A binder for this SnoaL-like domain-containing protein must cover a chemically mixed site, where helices bearing small nonpolar and charged side chains adjoin loops rich in acidic residues. Burying nonpolar surface generally favors association, but polar groups stripped of water need new partners. The mutants below explore this problem in a nanobody. All structures and binding outcomes are computed predictions, not measurements.

Target sequence: MSETVLSLYYDAFNRGDATAMLDLLTDDVVHEPSQGEPRHGKAAFAAFLDHMNRCYRERVIDPVFLTSADGARAAAEFHLEGEYLQTDNDLPPANGQRYRLRVGAFFEIVDGRIARVSNHYNLADWLRQVSGAA

Starting nanobody: EVQLVESGGGVVQPGGSLRLSCAASGFTISDQPMYWYRQAAGIERELIASIFRSGSTWYVKSVKGRFTISRDNSENTMYLQMNSLRAEDTGLYYCATREVLNAFTPSIEHWGQGTLVTVSS

Predicted starting complex, target first:
């Protein structure tokens, strides 16, 4: 069950289907980025997705899913491959840099929907990959 | 300065229709996701419809099939077409947007003042 919702979530992510992703979330979903404050609700999640789709093109590669015995908690481990297409405001200038990160994500599942997704990755590594260290 | 001004609210009978407008200034409406919320008395605001930069839409289950979100980029205006209205649709309707500064910072919310919809016989 939890593996099924995670599979649908990352399949929707890989095809760029934000509407399908939102349908997999609870109304009060919590999105915890690797850095910064949590975001609450579908509108904040949608704004994040929309912004990411403007600046980046990303794919989840070879995900492995894990679930707790009661299915209320889940995790995904994967590589994220991406392309940095438009300068994301005050981050380094974009010129099509390709990057690859190992990512861990943790989930809370309520009634078959995602109530929390918490992402973890090495931001310093991403910065090095897209900044063109001499 | 970002401003959102709702209009089009009013009193309507059950089963009726109403179209809400959200006139935007200070940004281009097609450059950001746009939202409609509603708030019944004594209840927290509920997100009911979204339109993405791409034009894709999302609706909460209670309005899906009855409400349609759209935008007119030439007038910088978003709309909510509300059909088959029910008493439970009564409330203040707000348009909103969220500005994302970058992938790592929280979004900045912008809200209109709201327009009242009353569905009563």
């Amino acid at each position: 069950m939890s593996e099924t919702v995670l599979s649908l979530y990352y399949d929707a992510f890989n095809r760029g289907d934000a509407t399908a992703m939102l349908d997999l979330l609870t109304d009060d979903v919590v999105h915890e980025p690797s850095q910064g404050e949590p975001r609450h609700g579908k509108a904040a999640f949608a704004a994040f997705l929309d912004h990411m789709n403007r600046c980046y093109r990303e794919r989840v590669i070879d995900p492995v899913f894990l679930t707790s015995a009661d299915g209320a908690r889940a995790a995904a481990e994967f590589h994220l491959e991406g392309e940095y297409l438009q300068t994301d405001n005050d981050l380094p200038p974009a010129n099509g840099q390709r990057y690859r990160l190992r990512v861990g994500a943790f989930f809370e599942i309520v009634d078959g929907r995602i109530a929390r997704v918490s992402n973890h990755y090495n931001l310093a590594d991403w910065l090095r990959q897209v900044s063109g260290a001499a | 300065e970002v401003q959102l001004v709702e209009s089009g609210g009013g009193v309507v009978q059950p089963g009726g229709s109403l179209r809400l407008s959200c006139a935007a200034s200070g940004f281009t409406i097609s450059d950001q996701p746009m939202y409609w919320y509603r708030q019944a008395a004594g209840i927290e605001r509920e997100l009911i419809a979204s339109i993405f930069r791409s034009g894709s839409t999302w609706y909460v289950k209670s309005v899906k099939g009855r409400f349609t979100i759209s935008r007119d980029n030439s007038e910088n205006t978003m709309y909510l077409q509300m059909n088959s209205l029910r008493a439970e649709d009564t409330g203040l309707y707000y348009c909103a947007t969220r500005e994302v500064l970058n992938a790592f910072t929280p979004s900045i919310e912008h809200w209109g003042q709201g327009t009242l919809v009353t569905v009563s016989s």

Residues are numbered sequentially along each chain, not by an antibody scheme.

## Mutant 1: N102→W

After N102→W, the binder is predicted to hold the target far more loosely than the starting design does. In CDR3, N102 rests against target D88 and hydrogen-bonds to D90. The mutant has no reliable pose, perhaps because a bulky indole cannot replace a small amide beside this acidic loop.

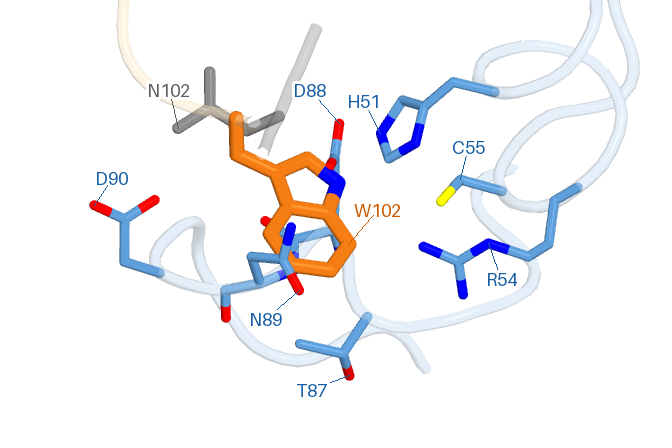
N102→W laid onto the earlier pose near target D88 and D90, with the old side chain gray, the new one orange and target residues blue. Each close-up shows one of several predicted models, with close polar atoms joined by dashes; the description keeps to bonds found in a majority of the models.

## Mutant 2: R98→N

R98→N appears strongly detrimental to predicted binding. The CDR3 arginine lies across target A43, A44 and A47. Asparagine is probably too short and polar to cover these methyl groups, and the binder's placement becomes uncertain.

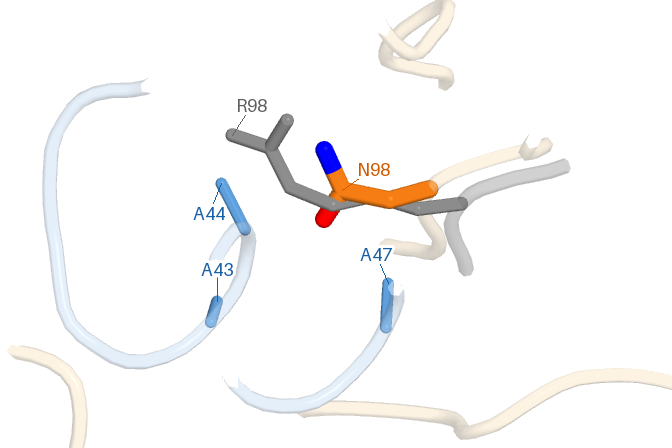
R98→N beside target A43, A44 and A47.

## Mutant 3: W58→M

If W58→M is introduced, the computed verdict for binding is severe impairment. In CDR2, W58 covers target T19, L22 and K42 and hydrogen-bonds to D23. Methionine has neither the broad ring nor its NH donor, which may explain why no dependable complex emerges.

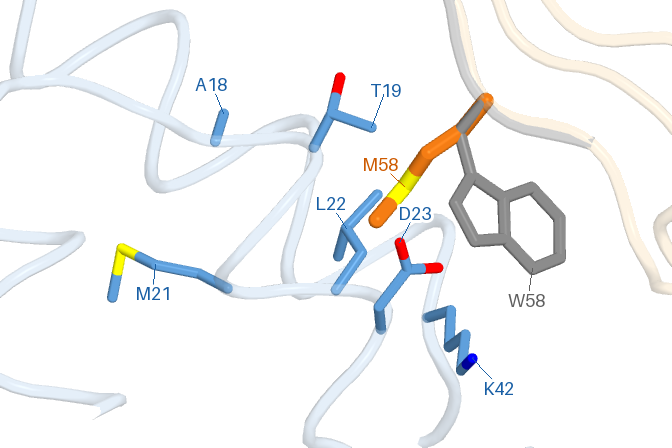
W58→M laid onto the earlier pose near target T19, L22, D23 and K42.

## Mutant 4: P33→A

Against the starting design, P33→A loses heavily on predicted affinity. This CDR1 proline touches target A47 and D50, whereas the mutant cannot be placed confidently. Removing the ring plausibly costs both contact surface and loop rigidity.

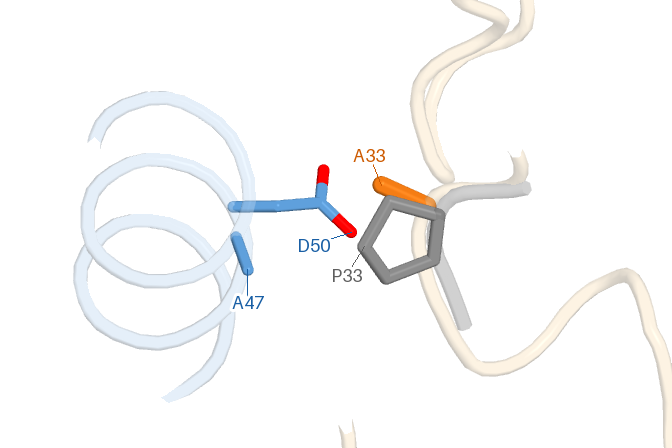
P33→A beside target A47 and D50.

## Mutant 5: T105→W

With T105→W, the modelled grip on the target is much looser. Binder T105 hydrogen-bonds to target R39 through its backbone, which tryptophan could also do. That contact therefore does not explain why the pose becomes unreliable.

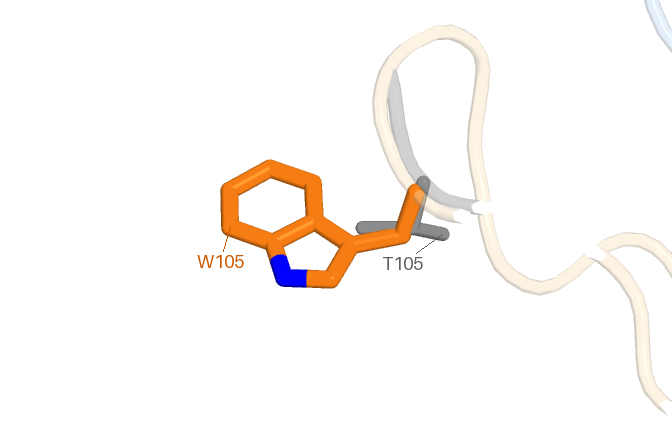
T105→W, with no target residue close enough to draw.

## Mutant 6: R98→Y

R98→Y appears inconsequential for predicted binding and is not kept. Tyrosine covers the same target alanines as arginine, suggesting that coverage matters here more than positive charge. Elsewhere, binder P33 loses contact with target A47, and binder R53 loses its backbone hydrogen bond to target D50.

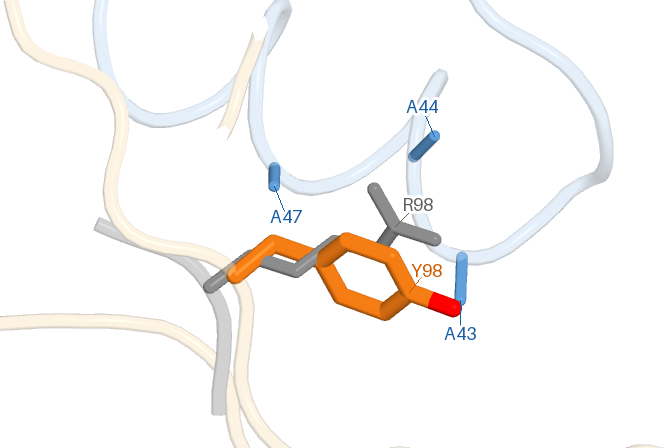
R98→Y beside target A43, A44 and A47.

## Mutant 7: R98→E + V100→F

For R98→E + V100→F, the prediction is a large impairment of binding. Originally, R98 covers the target alanines and V100 meets target A47 and H51, but the mutant yields no trustworthy pose. A carboxylate on nonpolar surface or a crowded phenyl ring could be responsible, and the pair cannot distinguish them.

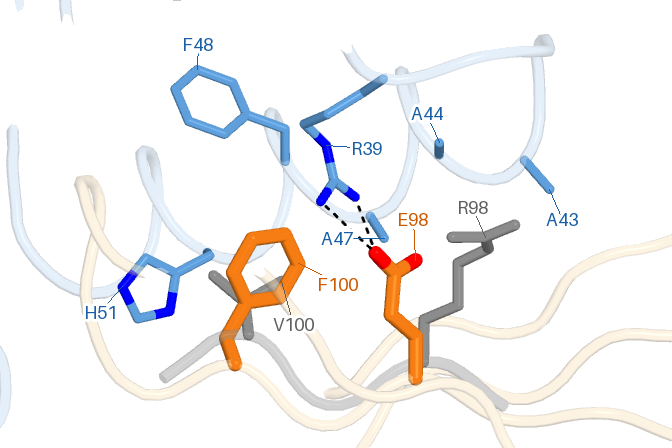
R98→E + V100→F near target A43, A44, A47 and H51.

## Mutant 8: R53→S + R98→Y

R53→S + R98→Y ties on predicted affinity with the starting design, which remains the best design so far. In CDR2, R53 forms a salt bridge with target D50 but sits near the like charge of target R54. Serine removes both interactions while still hydrogen-bonding to D50, so loss and relief may cancel. Y98 again covers the alanines, and binder D31 gains a backbone hydrogen bond to target R54.

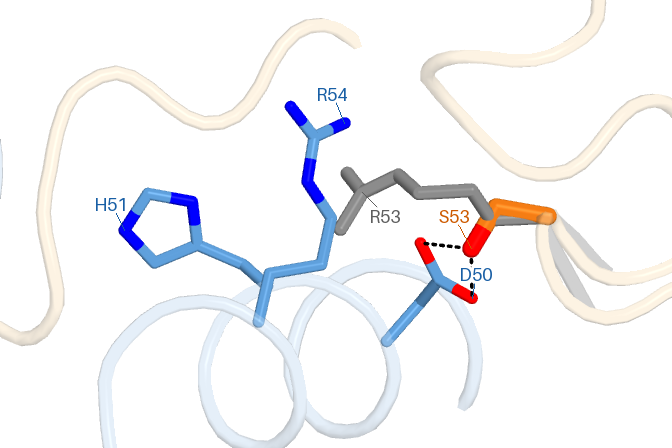
R53→S beside target D50, H51 and R54.

## Mutant 9: R53→T + T105→L

After R53→T + T105→L, the binder is expected to hold on more tightly, and both swaps are carried forward. Threonine gives up the salt bridge but still hydrogen-bonds to and packs against target D50, without placing a positive charge near R54. L105 preserves the backbone bond to target R39. Threonine's methyl group may offer packing that serine lacks, but neither swap can be credited alone.

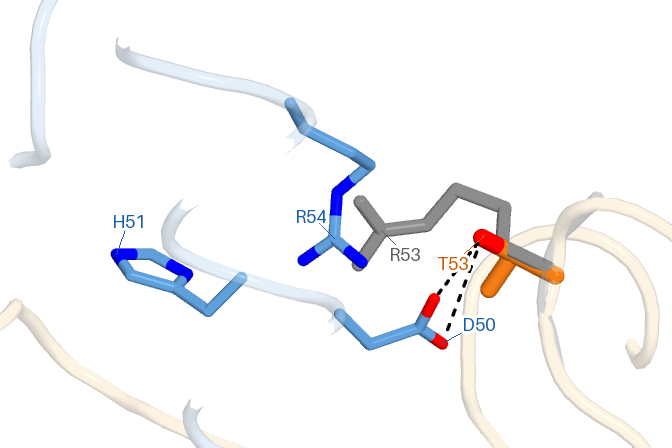
R53→T beside target D50, H51 and R54.

## Mutant 10: V100→A

V100→A appears highly beneficial to modelled binding and joins the best design so far. Alanine keeps valine's contact with target H51 but gives up A47. Further along CDR3, A103 now reaches target Y56, and the backbone bond to target R39 passes from A103 to F104. The smaller side chain seemingly lets the loop settle more favorably.

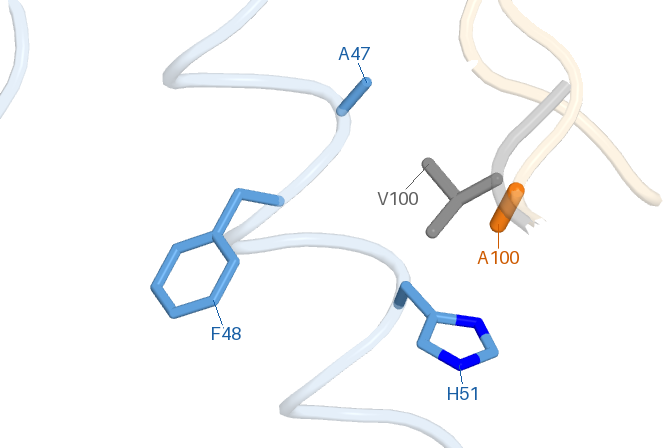
V100→A near target A47, F48 and H51.

## Mutant 11: D31→Y

If D31→Y is introduced, predicted binding is greatly impaired. In CDR1, D31 makes a backbone hydrogen bond to target R54, which tyrosine only grazes. Losing a negative charge near that arginine may add to the cost.

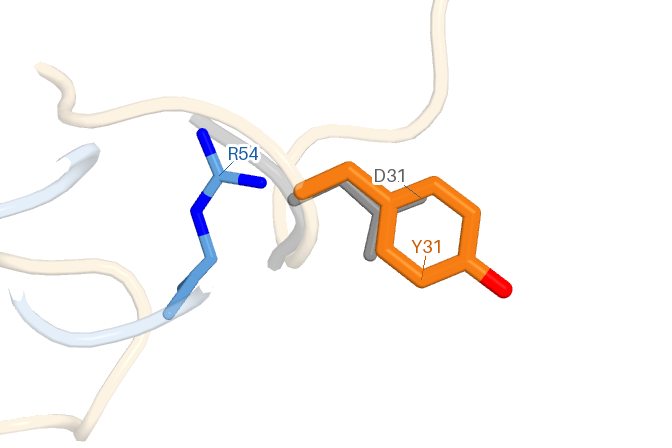
D31→Y beside target R54.

## Mutant 12: P106→L

Against the best design so far, P106→L loses by a wide margin on computed affinity. Binder P106 scarcely meets target R39, so direct contact hardly explains the mutant's uncertain pose. Proline may instead hold CDR3 in shape.

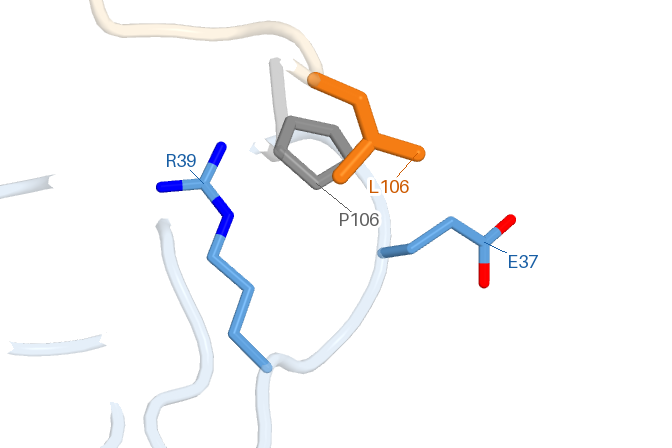
P106→L near target E37 and R39.

## Mutant 13: F52→R

After F52→R, the binder's predicted hold is far weaker. In CDR2, F52 nestles among target A18, L22, A46 and D50. Although arginine might pair with D50, no credible pose results, probably because this largely nonpolar patch accommodates charge poorly.

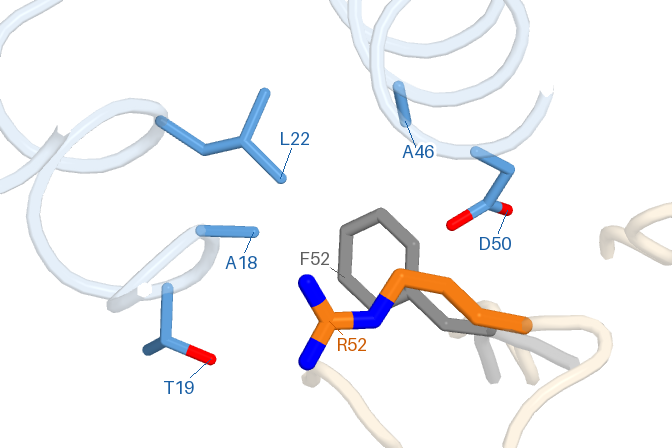
F52→R among target A18, L22, A46 and D50.

## Mutant 14: R98→W

R98→W appears very damaging to modelled binding. Tryptophan still covers target A43, A44 and A47, and binder Y37 gains contact with A43, but binder F104 loses its backbone bond to target R39. Tyrosine is tolerated in the starting background, so the wider indole may be disturbing CDR3.

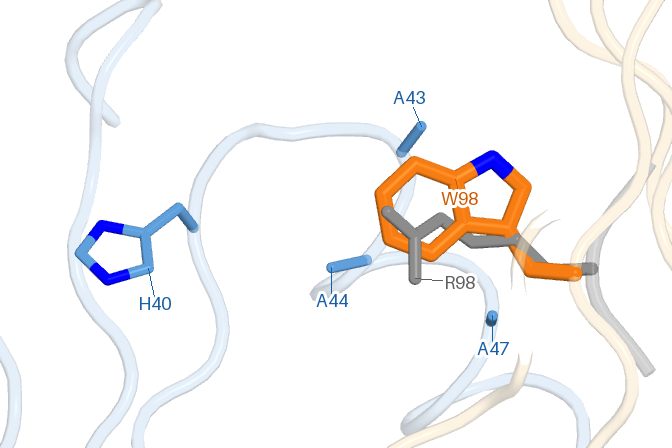
R98→W beside target A43, A44 and A47.

## Mutant 15: A103→R

With A103→R, the predicted verdict for binding is improvement, and the swap is kept. Alanine touches target Y56 and makes a backbone bond to D88. Arginine retains both, extends along target M52, L91 and W126, and forms a salt bridge with E58. Its hydrocarbon stem and charged tip apparently suit a nonpolar pocket with an acid within reach.

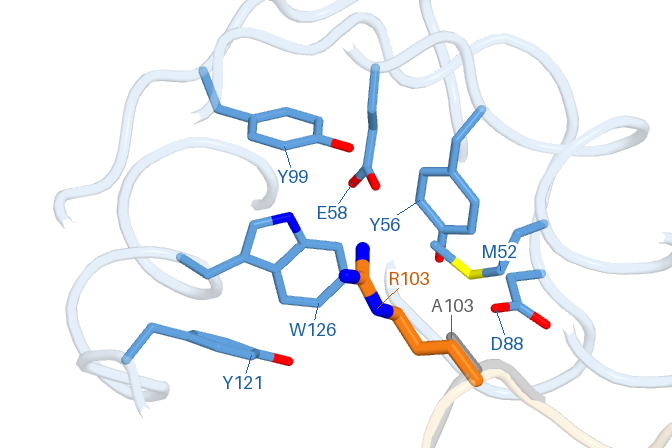
A103→R among target M52, Y56, E58 and W126.

## Mutant 16: A100→Q + R103→W

Against the best design so far, A100→Q + R103→W loses on predicted affinity. Glutamine still touches target H51 and adds a backbone bond to N89. Tryptophan trades target L91 for Y121 and L123 but forfeits the E58 salt bridge, while binder F104 loses contact with target W126. The missing charge pair or renewed bulk at position 100 could each contribute.

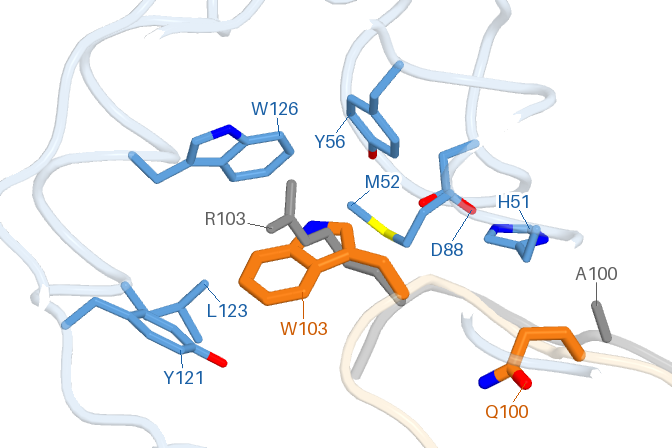
A100→Q + R103→W near target H51, Y56, Y121, L123 and W126.

## What the target wants

The best design overall is mutant 15, which carries R53→T + V100→A + A103→R + T105→L and is predicted to bind far better than the start, with a confidently modelled interface.

Final nanobody: EVQLVESGGGVVQPGGSLRLSCAASGFTISDQPMYWYRQAAGIERELIASIFTSGSTWYVKSVKGRFTISRDNSENTMYLQMNSLRAEDTGLYYCATREALNRFLPSIEHWGQGTLVTVSS

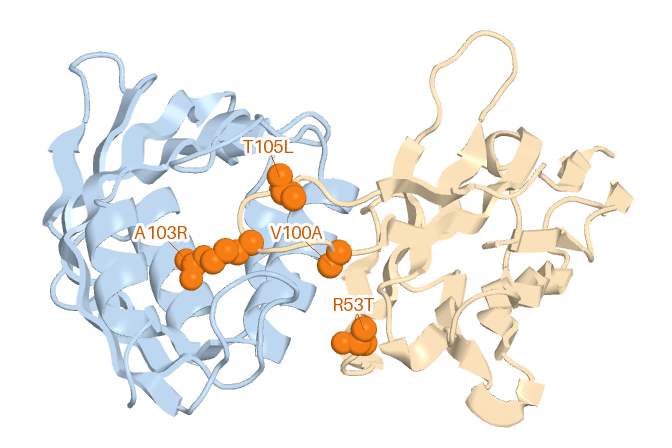
The final complex, with the target pale blue, the binder pale orange and side chains that differ from the start as orange spheres.

Against the target's helices, the predictions favor aromatic side chains at binder positions 52 and 58, proline at 33, and arginine or tyrosine at 98 to cover the alanines. Near target D50 and R54, they favor aspartate at 31 and threonine at 53, the latter supported only together with leucine at 105. In CDR3, they favor a small residue at 100, asparagine at 102 beside the acidic loop, a long positive side chain at 103 to reach target E58, and proline at 106.

The predictions argue against charge at 52, a short polar residue at 98, replacing either proline, and tryptophan at 98, 102 or 105. Added size appears useful only where the target offers both room and matching chemistry.